A single tryptophan stands out in this target, an ECF-subfamily RNA polymerase sigma-70 factor from Eubacteriales, and it sits on a helix that mixes hydrophobic and polar side chains. Every structure and binding outcome here comes from computation rather than experiment.

The target sequence is: MDDKALLARIGQNDVRSFGKLIDRYSRYVTAIICRVAGNALSHEDIEEVASDVFIKIWQNRGSIVLESDSLRPYLARTAKNMALNKLRDTRYHNGLPLDLEIIPEGGSSELEQFETREAIHAAISTLGEPDRELFIRRYILSEQVKSLAERFRLNRNTVATRLARARKRLANILKEGEAGNG

The starting design, a 65-residue helical minibinder, is: MSLSEDDKKVAEEFLREMLEELAKQPPGSPEAQFTQEMISRLIKAKINGNAEEVLRVIVEARLNR

Predicted starting complex, target first:
């Protein structure tokens, strides 16, 4: 699917096509941001700027005009502008030369990402029933507490209490996985 | 890296929900700033192929409501 077709679908609020655009251009956008920022932005700042570029595309999806049937010129301008704004906000200036010859590789290793995904699924699995299904329906499928109460034949206060405990347990498990036993 | 198909569907539905919420919120409001931060973190997780962060974003968005 070329960029013209991809943008047309995104203009119709097709979030799956937006995800494909991110997959196609994340390395390109990251490389431009790295070129502008040099060593002045942390890896996490670079990732934040990259995500902001894609949010900007989504917000402006109805008004983007392709040059040469490609999103690359728009992405390059947006990425450069947002990287410069980020540099100004962090109050780090280093007078970077804008040499476009370097395209760094970003990202985490695939093995670490796979193990991390398994940890998330395992954490949800530790909730036990009915709390696991309540949590999934409430927070992933966006079902309202009133509907959950009817579905599970529980009063609303019981649903709220179980969800609160499930939230706290999962937040603690995921926080410990990030913060810190390393 | 790829997320599992179930993880991709959950992430897509959550991203759609957040983008729809952002469109309804007054620009620059505290609600819009929070929603945009969650979208940003979700996009970052997708870029890095970080399935744990996808779920963490969903959980944190729900816990802070």
């Amino acid at each position: 699917m070329d960029d013209k077709a991809l943008l047309a679908r995104i203009g119709q609020n097709d979030v799956r096509s937006f995800g494909k655009l991110i997959d196609r251009y994340s390395r390109y956008v990251t490389a431009i941001i790295c070129r502008v920022a040099g060593n002045a932005l942390s890896h996490e700042d670079i990732e934040e700027v990259a995500s902001d570029v894609f949010i900007k595309i989504w917000q402006n999806r109805g008004s983007i005009v392709l040059e040469s049937d490609s999103l690359r010129p728009y992405l390059a301008r947006t990425a450069k502008n947002m990287a410069l704004n980020k540099l100004r906000d962090t109050r780090y200036h280093n007078g970077l030369p804008l040499d476009l010859e370097i395209i760094p590789e970003g990202g985490s290793s695939e093995l670490e990402q796979f193990e991390t995904r398994e940890a998330i699924h395992a954490a949800i699995s530790t909730l036990g029933e009915p709390d696991r299904e309540l949590f999934i329906r409430r927070y992933i499928l966006s079902e309202q507490v009133k509907s959950l109460a009817e579905r599970f034949r529980l009063n609303r206060n019981t649903v709220a209490t179980r969800l609160a405990r499930a939230r706290k347990r999962l937040a603690n498990i995921l926080k410990e996985g990030e913060a810190g036993n390393g | 890296m790829s997320l599992s198909e179930d993880d991709k569907k959950v992430a897509e539905e959550f991203l759609r929900e957040m983008l729809e919420e952002l469109a309804k919120q007054p620009p620059g409001s505290p609600e819009a700033q929070f929603t945009q931060e969650m979208i940003s973190r979700l996009i970052k997780a997708k870029i890095n192929g970080n399935a744990e962060e996808v779920l963490r974003v969903i959980v944190e968005a729900r816990l802070n409501r």

Each mutant is made from the best design so far, the parent sequence, and compared with it. Substitutions always refer to the binder. At the outset, the binder has no reliably predicted position on the target.

Suppose L63F were introduced into the binder. What would happen to its binding? Probably little change at all. A larger, aromatic side chain in the third helix leaves the binder's placement just as uncertain, and the parent sequence stays.

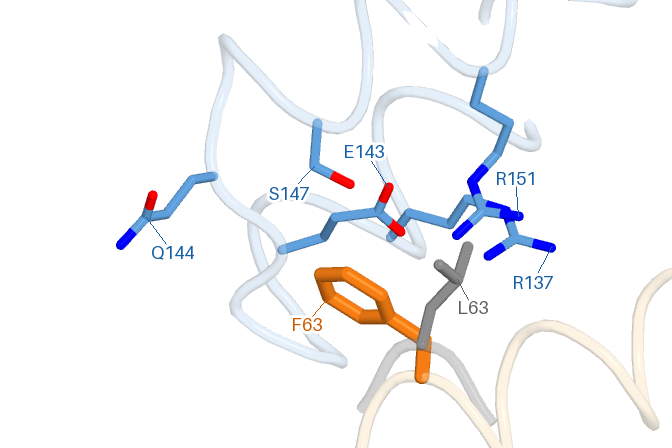
L63F near target R137, E143, Q144, S147 and R151, with the earlier binder overlaid on the new pose; old side chains are gray, new ones orange and target residues blue. Throughout, dashed lines are the polar contacts of just the one model drawn; some don't hold up in repeat predictions, and the text doesn't count them.

Is R16Q a neutral change as far as binding goes? No, it is predicted to be detrimental, and it is dropped. The first helix loses a positive charge, but neither version docks reliably, so no contact can be blamed.

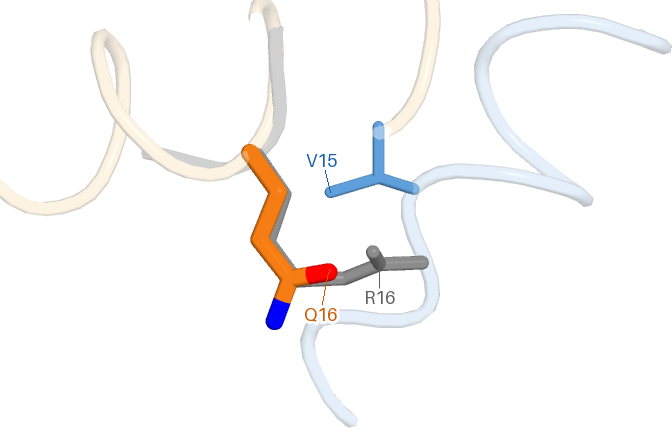
R16Q near target V15, with the earlier binder overlaid on the new pose.

Would you estimate that K44H+A51Y improves, impairs or maintains binding? It likely maintains it. New rings on the second and third helices do not settle the binder into place, and neither is kept.

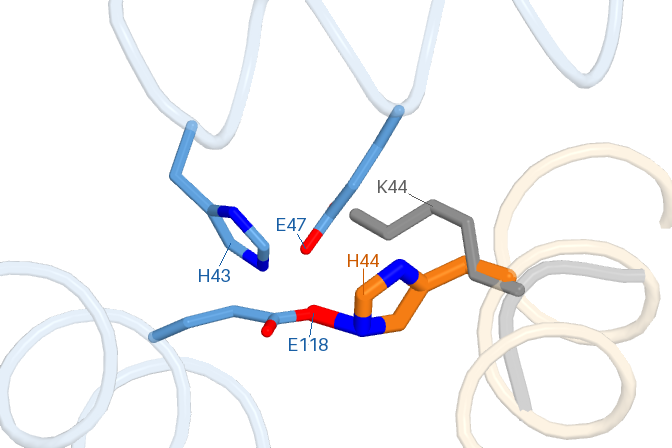
K44H with target H43, E47 and E118, the earlier binder overlaid on the new pose.

Is the L19I+L55I mutant predicted to strengthen or weaken binding? It is predicted to weaken it, so the parent sequence stands. Isoleucine branches closer to the backbone than leucine and suits helices less well, which might matter in the first and third helices, though there are no dependable contacts to consult.

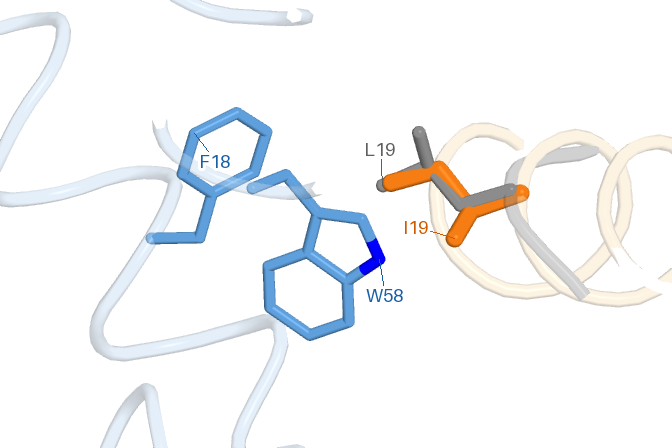
L19I near target F18 and W58, with the earlier binder overlaid on the new pose.

Could I trouble you to assess whether E52R+L63F makes a better or a worse binder? Neither; predicted binding stays comparable. Reversing a charge in the third helix alongside the phenylalanine still leaves the docking unresolved, and the pair is set aside.

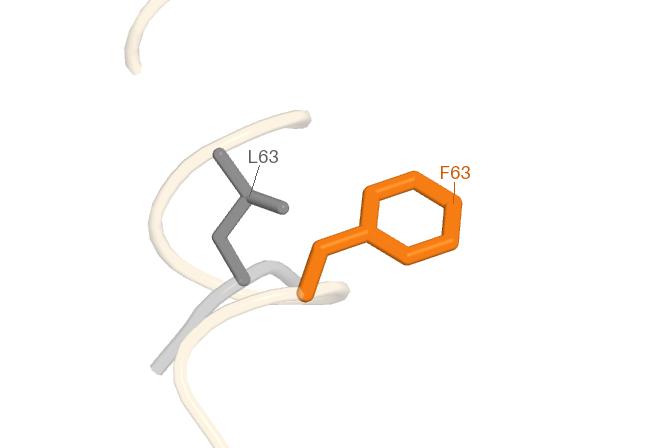
L63F, with the earlier binder overlaid on the new pose and no target residue close enough to draw.

What would happen to binding if Q36Y+E52K were introduced? It would likely improve greatly, and this mutant becomes the parent sequence. The binder now takes a definite position, with Y36 on its second helix hydrogen-bonding to target D52 and resting against target I55. Tyrosine suits such a spot, offering a hydroxyl to the acid and a ring to the hydrophobic neighbor. Binder K52 makes no lasting contact, so Y36 is the more obvious explanation, but the two are not tested separately.

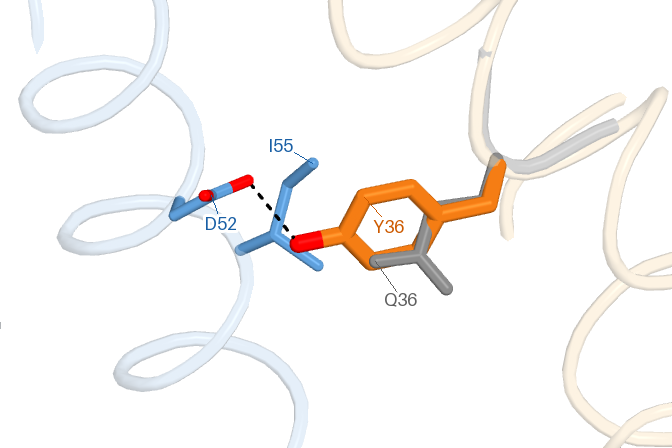
Q36Y with target D52 and I55, the earlier binder overlaid on the new pose.

Is M1S neutral for binding? No, it is predicted to be highly beneficial, and it is carried forward. Neither methionine nor serine at the binder's N-terminus holds a steady contact with the target. The pose shifts, but local contacts do not explain the gain.

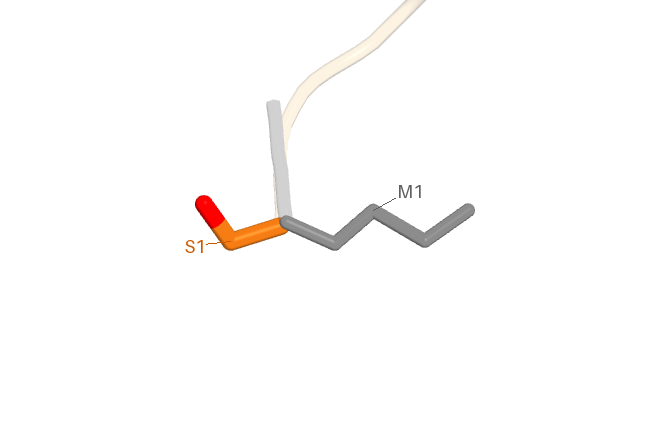
M1S, with the earlier binder overlaid on the new pose and no target residue close enough to draw.

Does K9R+L63K improve, impair or maintain binding? It likely improves it, and both substitutions join the parent sequence. Binder position 9, in the first helix, has no steady contact before or after. Binder L63 lies against target I120 and I140, whereas K63 gives up those contacts, and the pose shifts again. Removing a hydrophobic side chain may discourage a less favorable arrangement, although K9R could also contribute.

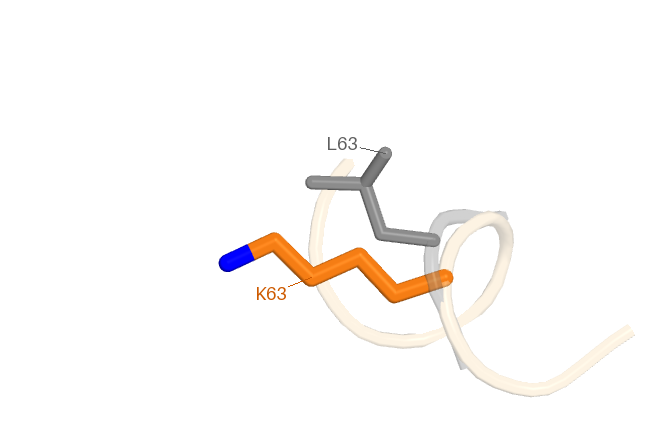
L63K, with the earlier binder overlaid on the new pose and no target residue close enough to draw.

Should we expect I43M+K44L to strengthen or weaken binding? It is predicted to weaken it sharply, and is discarded. In the parent sequence, I43 on the second helix nestles among target F18, I22, S51, F54 and I55, while its neighbor K44 lies along target E47, E48 and S51. The mutant no longer docks reliably. Flexible methionine may fit that largely hydrophobic hollow less snugly, or leucine may sit poorly beside the glutamates; the pair cannot tell us which.

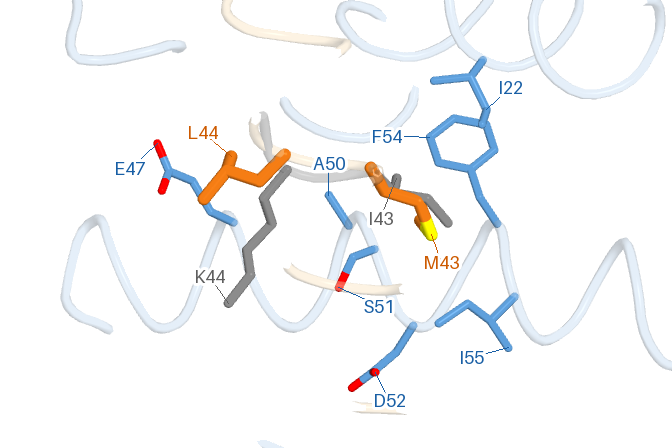
I43M+K44L overlaid on the parent's pose, with target I22, E47, A50, S51, D52, F54 and I55.

Does E12G+L15V turn this into a better or a worse binder? A far worse one by prediction, so it is not kept. On the first helix, binder E12 forms a salt bridge with target R16, while G12 only grazes target V15. Binder L15 touches target V15 and F18, but the shorter valine reaches V15 alone. The lost charge pair, the reduced packing and glycine's tendency to loosen helices could all contribute.

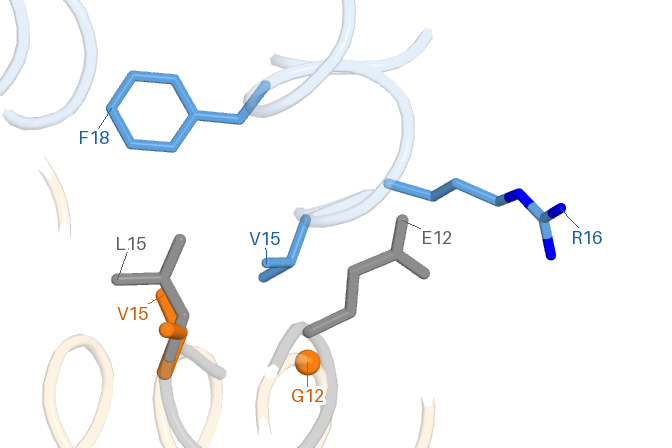
E12G+L15V with target V15, R16 and F18.

Suppose the binder carried L19I+Y36F. How would its binding respond? It would probably weaken a great deal, and the parent sequence stays. Binder I19 keeps the leucine's contacts with target F18 and the tryptophan, W58, and adds target V15. Binder F36 still meets target I55 but lacks the hydroxyl that bonds to target D52. The pose shifts: binder S40 gains a backbone hydrogen bond to target S51 and binder I47 reaches target A50, but binder E12 comes near the like-charged target D23. The missing hydroxyl is a plausible cause, yet L19I also featured in an earlier unfavorable pair and may share the blame.

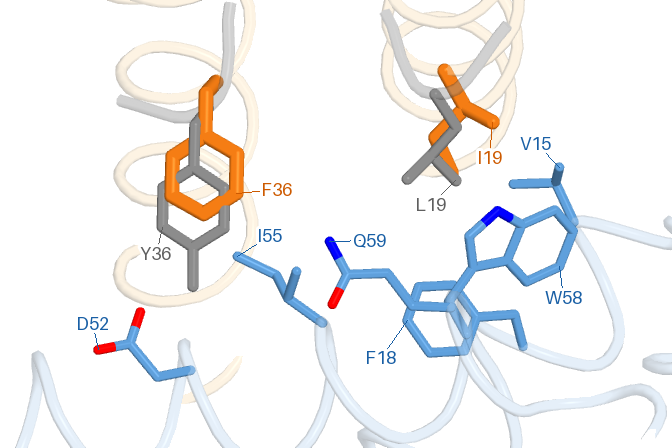
L19I+Y36F with target V15, F18, D52, I55, W58 and Q59.

Is K44M+I47M a neutral change for binding? No, it is predicted to be beneficial, and it becomes the parent sequence. On the second helix, M44 still lies along target E47 and E48, though no longer S51. Binder M47 retains the isoleucine's contacts with target S26 and F54 and extends to target A50. Methionine's long, pliable chain may follow this surface better, though neither substitution can be credited alone. A positive charge at binder position 44 seems dispensable, despite the nearby acids.

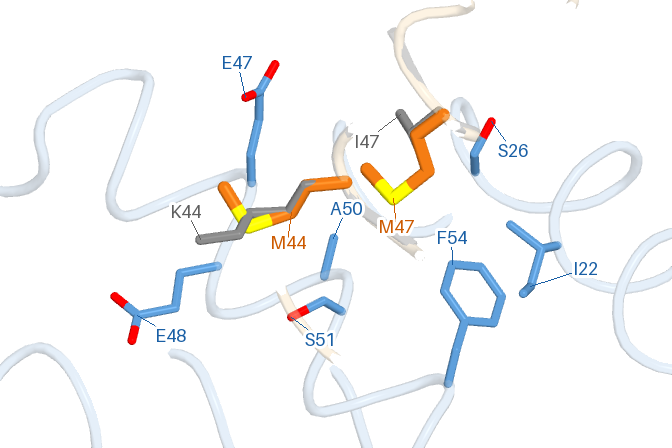
K44M+I47M with target I22, S26, E47, E48, A50, S51 and F54.

Would you expect F14I+L22F to improve, impair or maintain binding? It likely maintains it, and the parent sequence is unchanged. Both positions are on the first helix: 14 has no steady target contact either way, and 22 merely brushes target Q59 as leucine or phenylalanine. Elsewhere, binder I43 loses touch with target F54, at no evident net cost.

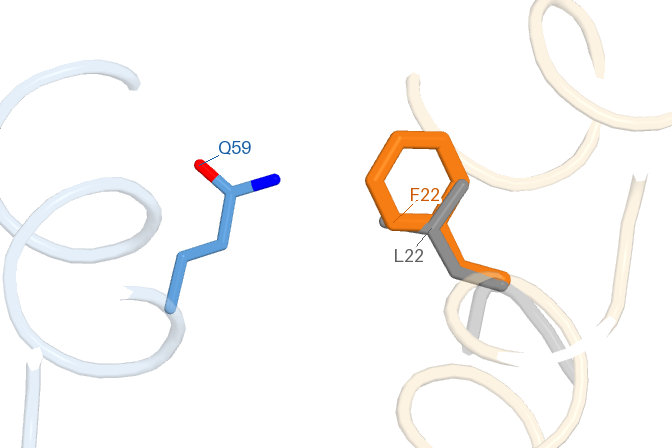
L22F beside target Q59.

Is the I43E mutant predicted to strengthen or weaken binding? It is predicted to weaken it severely, and is rejected. The isoleucine's contacts with target F18, I22, S51, F54 and I55 vanish, and the binder adopts a different pose in which E43 has no steady partner. Burying a carboxylate among hydrophobic side chains is costly, which probably explains the result. Here a lone substitution shows how much the prediction depends on this position.

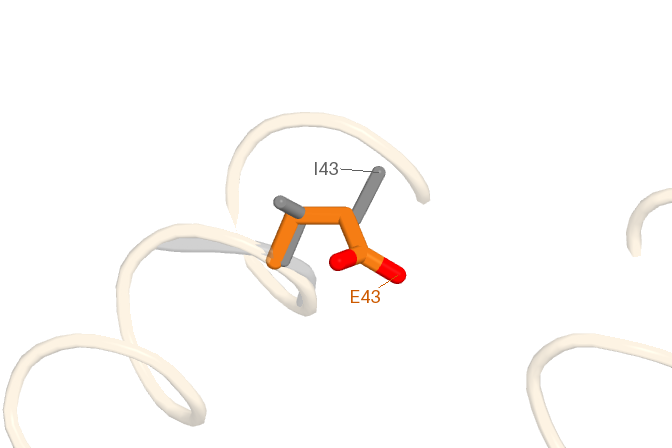
I43E, with the earlier binder overlaid on the new pose and no target residue close enough to draw.

Could you judge whether L22F+E37R gives a better or a worse binder? Neither; computed binding remains comparable, and the pair is not adopted. Binder F22 again only skims target Q59, and position 37 on the second helix makes no lasting contact with either charge. Both appear peripheral to the interface.

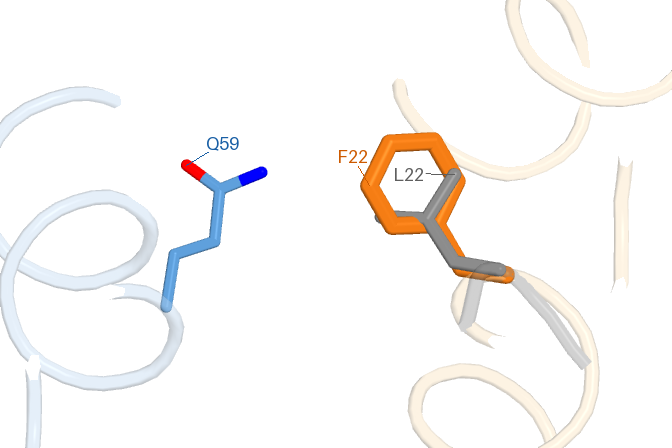
L22F next to target Q59.

The best design overall is the one reached with K44M+I47M. It carries M1S+K9R+Q36Y+K44M+I47M+E52K+L63K, and is predicted to bind far better than the start, through a confidently modelled interface.

Its sequence is: SSLSEDDKRVAEEFLREMLEELAKQPPGSPEAQFTYEMISRLIMAKMNGNAKEVLRVIVEARKNR

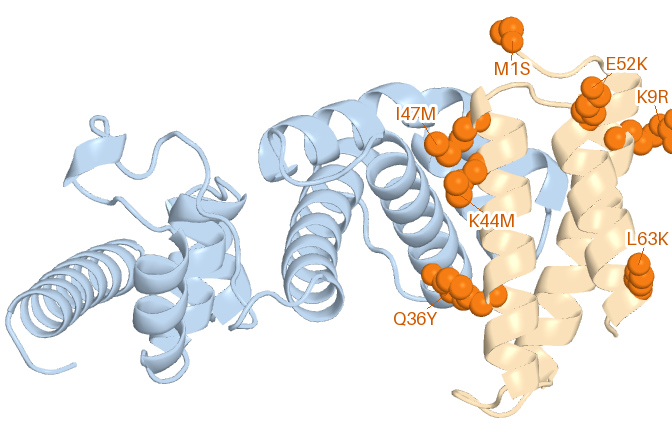
The whole final complex, with the target pale blue, the binder pale orange and side chains that differ from the start as orange spheres.

For this target, the predictions favor a hydrophobic center with polar contacts around it, presented by the binder's first two helices. Binder position 43 wants a side chain like isoleucine to sit among target F18, I22, F54 and I55. Leucines at binder positions 15 and 19 cover target V15, F18 and W58, and binder I39 adds packing against target I55. Tyrosine suits binder position 36, where it serves both target D52 and I55, and methionines are favored as a pair at binder positions 44 and 47.

At the rim, binder E12 lies against target R16, and binder R16 against target V15. Binder K46 forms a salt bridge with target D23, while binder S40 and N48 hydrogen-bond to target S51 and E47 respectively, though these last positions are never varied. The predictions argue most clearly against an acid at binder position 43. On the weaker evidence of paired substitutions, they also discourage shortening binder residues 12 and 15, putting isoleucine at 19, removing the hydroxyl at 36, or leaving leucine rather than lysine at 63.